User: A target arginine sits amid a designed helix's contacts, touching a serine, an isoleucine and a leucine while pairing with a glutamate from another helix. The target is a Cse2 family CRISPR-associated protein from Chromatiaceae, and the design is a 93-residue minibinder.

Target: MSTEAPDFAEYHARFERLPNGAKAGLRRAAEPDDLRDLPGLYHLFPGSRPSNQETLLAFFLPWCPELNSNTGFMTLCANSISEERIMQIARANPPDDLIALRRLVMQLHPAVGWLDLAPLLWYWGSKKTGSSKRRLVEGYYIALHKIDQGDK

Starting binder: SNLTEEEREEAEDRFIEEIIAVATAAYLNGEPVDAAAVDDIIRRMQALGFTAKRIRGVFEEGLYSFMILMDLTAGELQPYKEQVAERLRAQLQ

Folding the sequences together gives this model.
């Protein structure tokens, strides 16, 4: 069931306000489930059990220092990330897909705008026809084509 | 409406694709979002018994999918969100 998206900018602001130790702890997580043992997760999402979607946001927040970017996420990927890497992410099962996606974001650091990435993460687990993984592949190839044509 | 939850989720998928198509057409033609097309989608969702909250959620998912596919930044998406929000305010209570 589709639900209204949260204020992604608020989560970025909360992360930036965390003590350096909590930020460092979140950066060291190897996979999303590791976050459940870290105080930083509960400071980002106080009051109730953090959802899986919220945990995914926390998994990537340390690697997206910029709230906004002038360059779209798919263009950043198309300029620097091979087709093989994108297809690896698309084919992988959780949590390997998310681990690989985070490594991609880390490679692009600090260029990825948080507000450009967060929606992809929020809908990552959707079982709808247009899942985020399918959107990632489609967006990547559209961006790659535009680059090859000189962006007309 | 008498839709099961599964039927409602399947309808959501179809509406998401329609929303992507409407936004993409506006983007590729350099034109405003077709307000009549948006209003038609809203009306059809209402006829199937979707709540206002669920309709807004479907449009959000559709617009973010459009953003990903067309490689917009969040700033570039904003005018599309505003145009759709205007129609949602006009059509929903």
């Amino acid at each position: 069931m589709s639900t209204e998206a949260p204020d992604f900018a608020e989560y970025h602001a909360r992360f930036e306000r965390l003590p350096n130790g909590a930020k460092a702890g979140l950066r060291r997580a190897a996979e999303p489930d590791d976050l459940r043992d870290l105080p930083g997760l509960y400071h980002l999402f106080p009051g109730s059990r953090p959802s899986n979607q919220e945990t995914l946001l926390a998994f990537f927040l340390p690697w997206c220092p910029e709230l906004n970017s002038n360059t779209g996420f798919m263009t950043l990927c198309a300029n620097s990330i091979s087709e093989e890497r994108i297809m690896q992410i698309a084919r992988a099962n959780p949590p390997d897909d998310l681990i690989a996606l985070r490594r991609l974001v880390m490679q692009l650091h600090p260029a990825v705008g948080w507000l450009d990435l967060a929606p992809l993460l929020w809908y990552w687990g959707s079982k709808k026809t247009g899942s985020s993984k399918r959107r990632l592949v489609e967006g990547y190839y559209i961006a790659l084509h535009k680059i090859d044509q000189g962006d007309k | 409406s008498n839709l099961t939850e599964e039927e409602r989720e399947e309808a959501e998928d179809r509406f998401i694709e329609e929303i992507i198509a409407v936004a993409t057409a506006a983007y590729l033609n350099g034109e405003p979002v077709d307000a009549a097309a948006v209003d038609d989608i809203i009306r059809r969702m209402q006829a199937l018994g979707f709540t206002a909250k669920r309709i807004r959620g479907v449009f959000e998912e559709g617009l973010y999918s459009f953003m990903i596919l067309m490689d917009l930044t969040a700033g570039e998406l904003q005018p599309y969100k505003e145009q759709v929000a205007e129609r949602l305010r006009a059509q929903l209570q």

How should I read the trials?

Reply: Every structure and binding effect here is a computational prediction, not a measurement. That arginine is target R135, and the binder meets the target mainly through helix 3. Mutations are always in the binder, and each trial is compared with the baseline, the best design so far.

User: Binder E5 grazes target M1, and R54 rests against it. Is binding gained or reduced with E5->Q/R54->K?

Reply: Neither; predicted binding is about unchanged, so the baseline stays. Neither new residue holds a steady contact, suggesting that touching the target's first residue adds little.

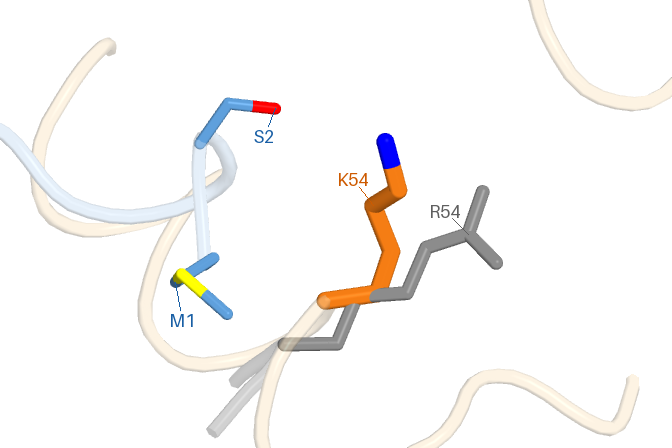
R54->K near target M1 and S2, with the old side chain gray, the new one orange and target residues blue. The close-ups each come from a single predicted structure, whose polar contacts are dashed; the text counts only contacts that most of the models share.

User: Binder L69 lies against target R135 and E138. Does L69->E make the association less stable?

Reply: No, predicted stability is about the same, and leucine stays. The glutamate forms a salt bridge with R135 but sits near the negative E138, so attraction and repulsion may cancel.

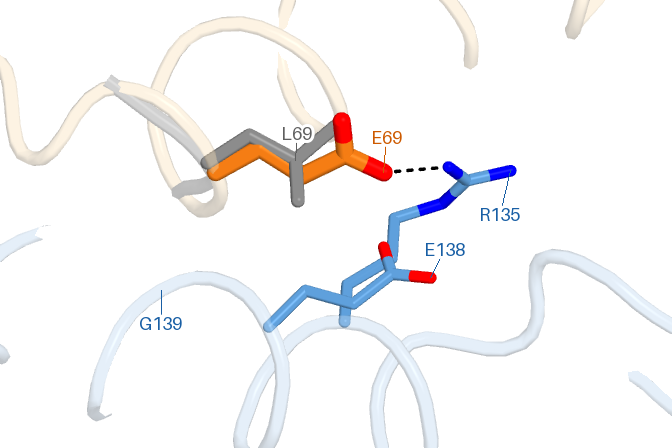
L69->E with target R135, E138 and G139.

User: Binder E9 hydrogen-bonds to the target M1 backbone, and Y64 packs against target F8, P119 and Y123. Does E9->S/Y64->L tighten or loosen the modelled complex?

Reply: It loosens the modelled complex, and the pair is dropped. Binder S9 only brushes target K128, while L64 keeps P119 and Y123 but misses F8. Leucine probably covers this hydrophobic patch less well than an aromatic ring, though the lost hydrogen bond could also matter.

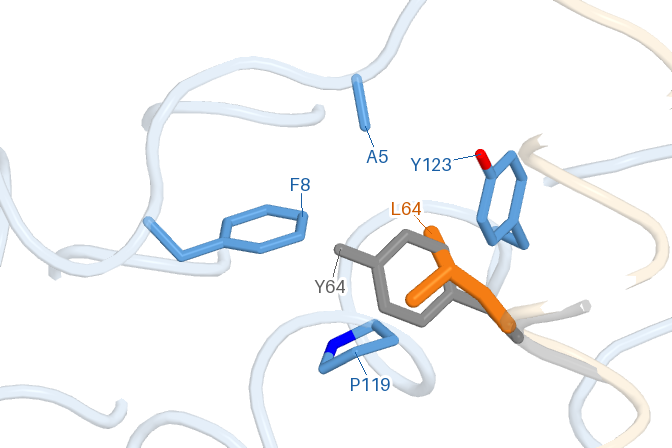
Y64->L with target A5, F8, P119 and Y123.

User: Binder V58 skims target S2. D71 nestles against target G72, M74 and T75, hydrogen-bonding to the backbone from F73 to T75 and to the T75 side chain. Is V58->K/D71->N bad news for binding?

Reply: It is neither good nor bad in the prediction, and the baseline holds. Binder K58 finds no steady partner. N71 touches target M74 and A143 and keeps a bond to the T75 backbone, so the aspartate's fuller network seems dispensable.

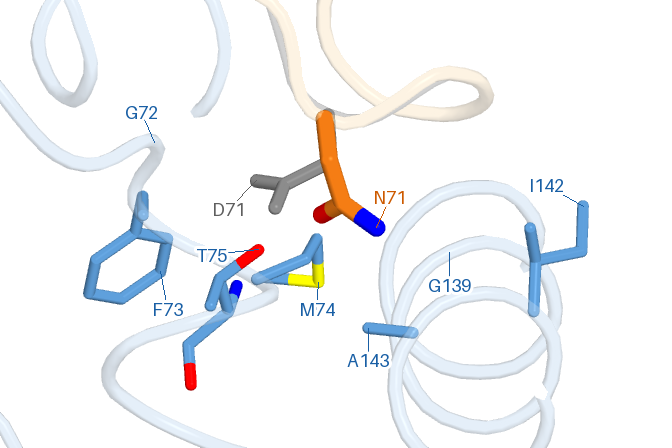
D71->N with target G72 to T75, G139, I142 and A143.

User: Binder A35 has no steady target contact, and G57 lightly touches target S2, T3 and E4. Is binding gained or reduced with A35->P/G57->A?

Reply: Predicted binding is gained, and both mutations enter the baseline. A57 now packs against those target residues, while P35 stays clear of the interface. Alanine adds a methyl group and suits a helix better than glycine, a plausible cause, although the proline may contribute indirectly.

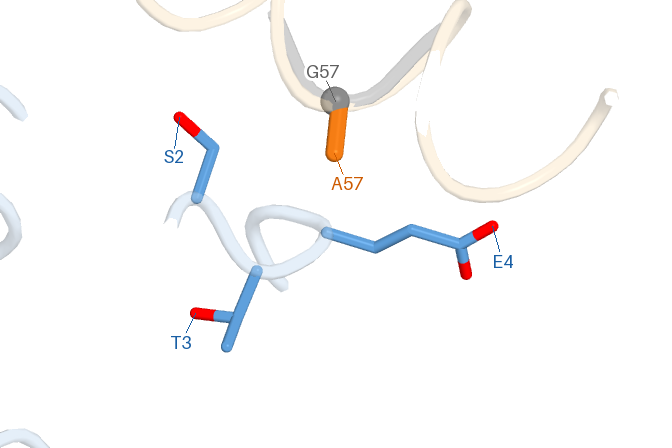
G57->A with target S2, T3 and E4.

User: Binder E61 hydrogen-bonds to target S2 and leans on Y123. S65 touches and hydrogen-bonds to target R135. Does E61->A/S65->H make the association less stable?

Reply: No, the computed association becomes more stable, and both are carried forward. A61 retains target Y123. H65 keeps the R135 bond, adds one to the target G130 backbone, and packs against Y123, S131, S132 and R135. Its ring probably fills space that serine leaves empty, perhaps with alanine making room, but their shares cannot be separated.

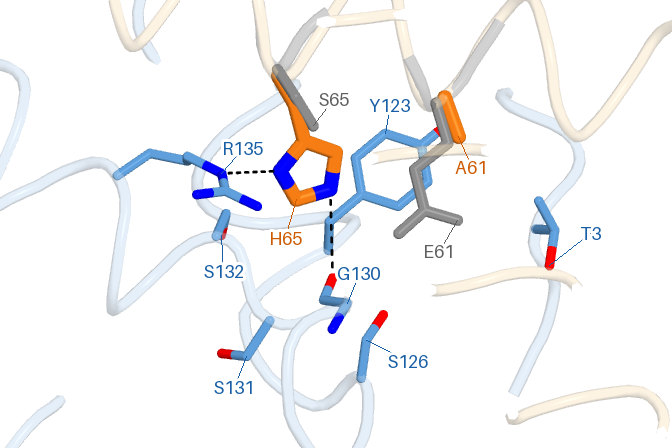
E61->A/S65->H with target T3, Y123, S126, G130, S131, S132 and R135.

User: Binder E12 now hydrogen-bonds to target T3. D71 keeps its bonds along target F73 to T75 and pairs with K152. Does E12->N/D71->E tighten or loosen the modelled complex?

Reply: It loosens the modelled complex, so neither is kept. Binder N12 hardly reaches T3, and E71 turns toward target A143 and K146, forming a salt bridge with the lysine. Glutamate may be too long to sit against the backbone there, though the lost T3 bond is another candidate.

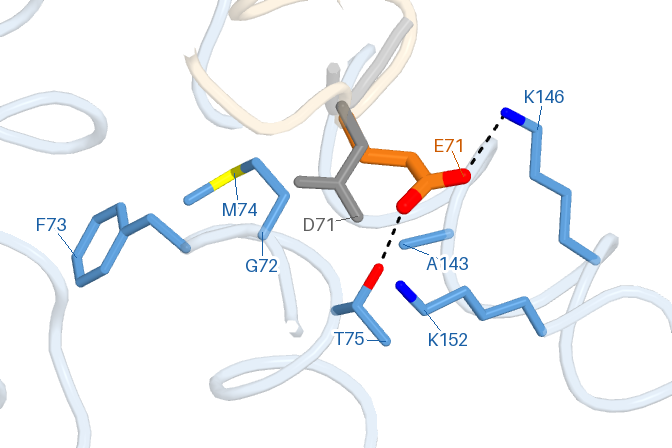
D71->E with target G72 to T75, A143, K146 and K152.

User: Binder E6 and E10 make no lasting target contact. Is E6->Y/E10->V bad news for binding?

Reply: Predicted binding is neither helped nor harmed, and the baseline stands. Both new side chains merely graze target K128, probably burying too little surface to matter.

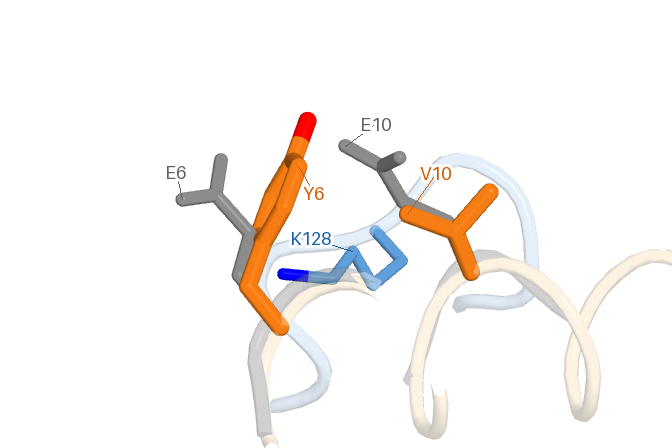
E6->Y/E10->V near target K128.

User: Binder A61 touches target Y123, and I68 sits against target P119, L120 and R135. Is binding gained or reduced with A61->M/I68->R?

Reply: Predicted binding is greatly reduced, and both are discarded. M61 still meets Y123. R68 touches target M74, L120 and R135 and bonds to the D116 backbone, but leaves P119. A positive charge in a largely hydrophobic site beside another arginine is probably costly, and methionine may add crowding.

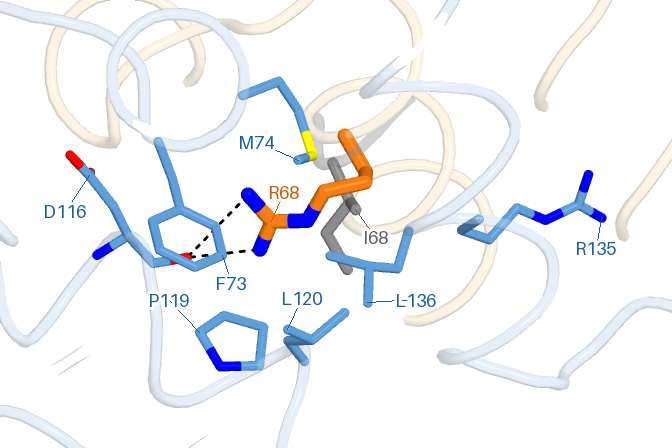
I68->R with target F73, M74, D116, P119, L120, R135 and L136.

User: Binder D71, in the loop after helix 3, still holds target G72 to T75 and K152. Does D71->G make the association less stable?

Reply: No, it is predicted to become more stable, and glycine joins the baseline. G71 keeps only a backbone hydrogen bond to target T75, but binder T73 now meets target N70 and T71, and binder M70 bonds through its backbone to target K146. Glycine may let the loop settle closer while avoiding the cost of stripping water from a polar side chain.

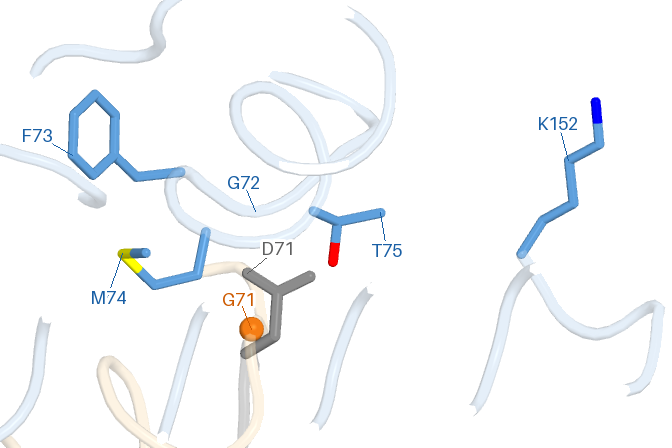
D71->G with target G72 to T75 and K152.

User: Binder L69 now rests on target E138 and I142. Does L69->M tighten or loosen the modelled complex?

Reply: Neither; the modelled complex is about as tight, so leucine remains. Methionine touches the same partners, apparently an even hydrophobic exchange.

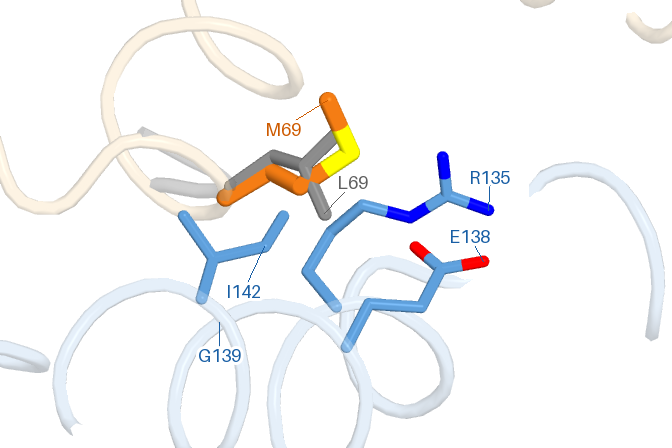
L69->M with target R135, E138, G139 and I142.

User: With binder A61 on target Y123 and L69 on target E138 and I142, is A61->W/L69->D bad news for binding?

Reply: Yes, very bad news in the prediction, and the baseline is unchanged. W61 spreads across target T3, Y123, S126 and K128. D69 gives up I142 and pairs with R135, close to the like charge of E138. Binder H65 loses its R135 bond and I68 leaves target P119, suggesting that tryptophan displaces the helix. Glutamate at 69 is tolerated on an earlier baseline, but that does not clear the shorter aspartate.

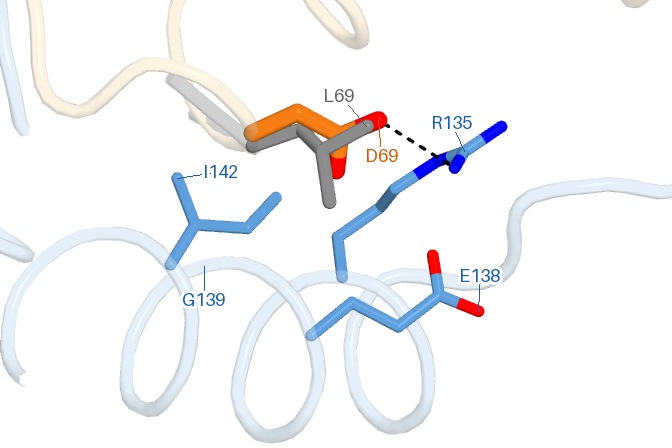
L69->D with target R135, E138, G139 and I142.

User: Binder I68 packs against target P119 and L120. Is binding gained or reduced with I68->W?

Reply: Reduced, according to the prediction, so isoleucine stays. Tryptophan keeps those partners and adds target Y123 and S132, but binder H65 loses its contact with S132 and its bond to R135. The large ring seems to intrude on the histidine's space.

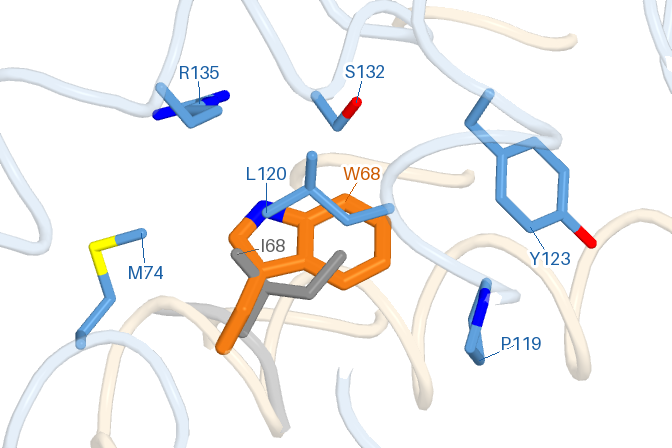
I68->W with target M74, P119, L120, Y123, S132 and R135.

User: Binder E17 forms a salt bridge with target R135, and Y64 covers target F8, P119 and Y123. Does E17->F/Y64->K make the association less stable?

Reply: Yes, far less stable in the prediction, and the pair is rejected. The model cannot place this binder reliably, so its new contacts are unknown. Removing a salt bridge and putting a charge on a hydrophobic patch could each be responsible.

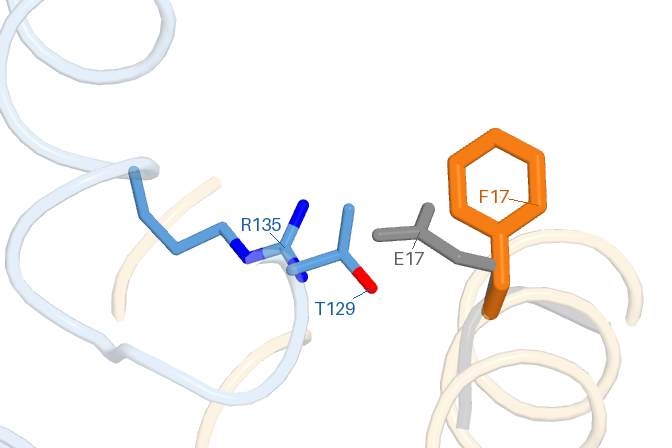
E17->F, laid onto the baseline's pose, with target T129 and R135.

User: Binder D13 hydrogen-bonds to target T129 and the G130 backbone. E60 touches target A5 and bonds to its backbone. Does D13->E/E60->S tighten or loosen the modelled complex?

Reply: Neither; modelled binding is about the same, and the baseline is retained. E13 shifts to target K128, and S60 only brushes A5 and Y123. The lost bonds may be worth little because water can replace them.

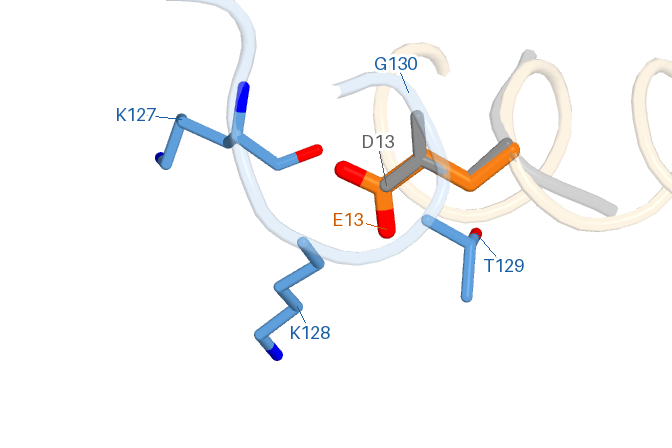
D13->E with target K127, K128, T129 and G130.

User: Binder E9 just reaches target K127. Is E9->K bad news for binding?

Reply: Neither good nor bad, as computed, so glutamate stays. Lysine makes only glancing contact with target M1 and T3, and the position is probably too peripheral for its charge to matter.

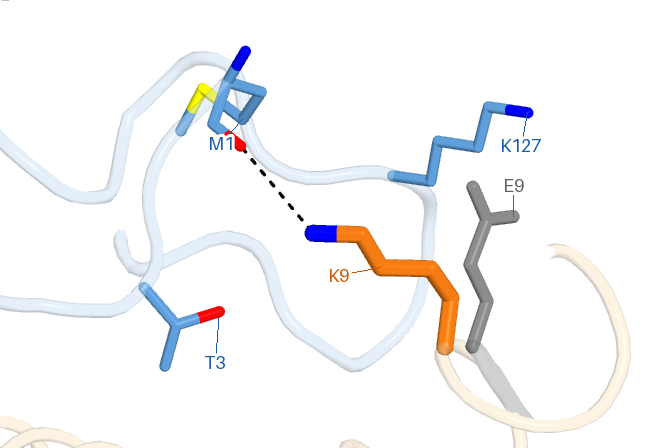
E9->K with target M1, T3 and K127.

User: Which design is best overall?

Reply: The one carrying A35->P/G57->A/E61->A/S65->H/D71->G. Its predicted binding is far better than the starting design's, and its interface is modelled with confidence.

Final binder: SNLTEEEREEAEDRFIEEIIAVATAAYLNGEPVDPAAVDDIIRRMQALGFTAKRIRAVFEAGLYHFMILMGLTAGELQPYKEQVAERLRAQLQ

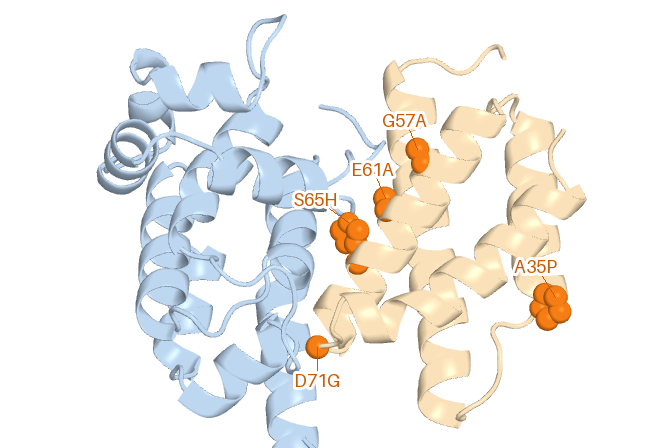
The whole final complex, with the target pale blue, the binder pale orange and the side chains that differ from the start as orange spheres.

User: What does this target want from a binder?

Reply: The predictions favor a closely fitted hydrophobic face on helix 3: aromatic Y64 against target F8, P119 and Y123, medium-sized I68 against P119 and L120, and M67 alongside. Position 69 is more forgiving, with leucine or methionine against target I142. Beside this face, they favor binder H65 at target G130 to S132 and R135, with E17 balancing the arginine's charge.

Small residues are favored where the chains come close: alanine at binder 57 and 61, and glycine at 71. The support for A57, A61 and H65, like that for Y64 and E17, comes from paired mutations, whereas G71 and I68 each have a single mutation behind them.

The predictions argue against tryptophan at binder 68 and, less certainly, against bulk at 61, positive charge at 64 or 68, and glutamate at 71. Extra salt bridges and light contacts at the rim bring no predicted gain here.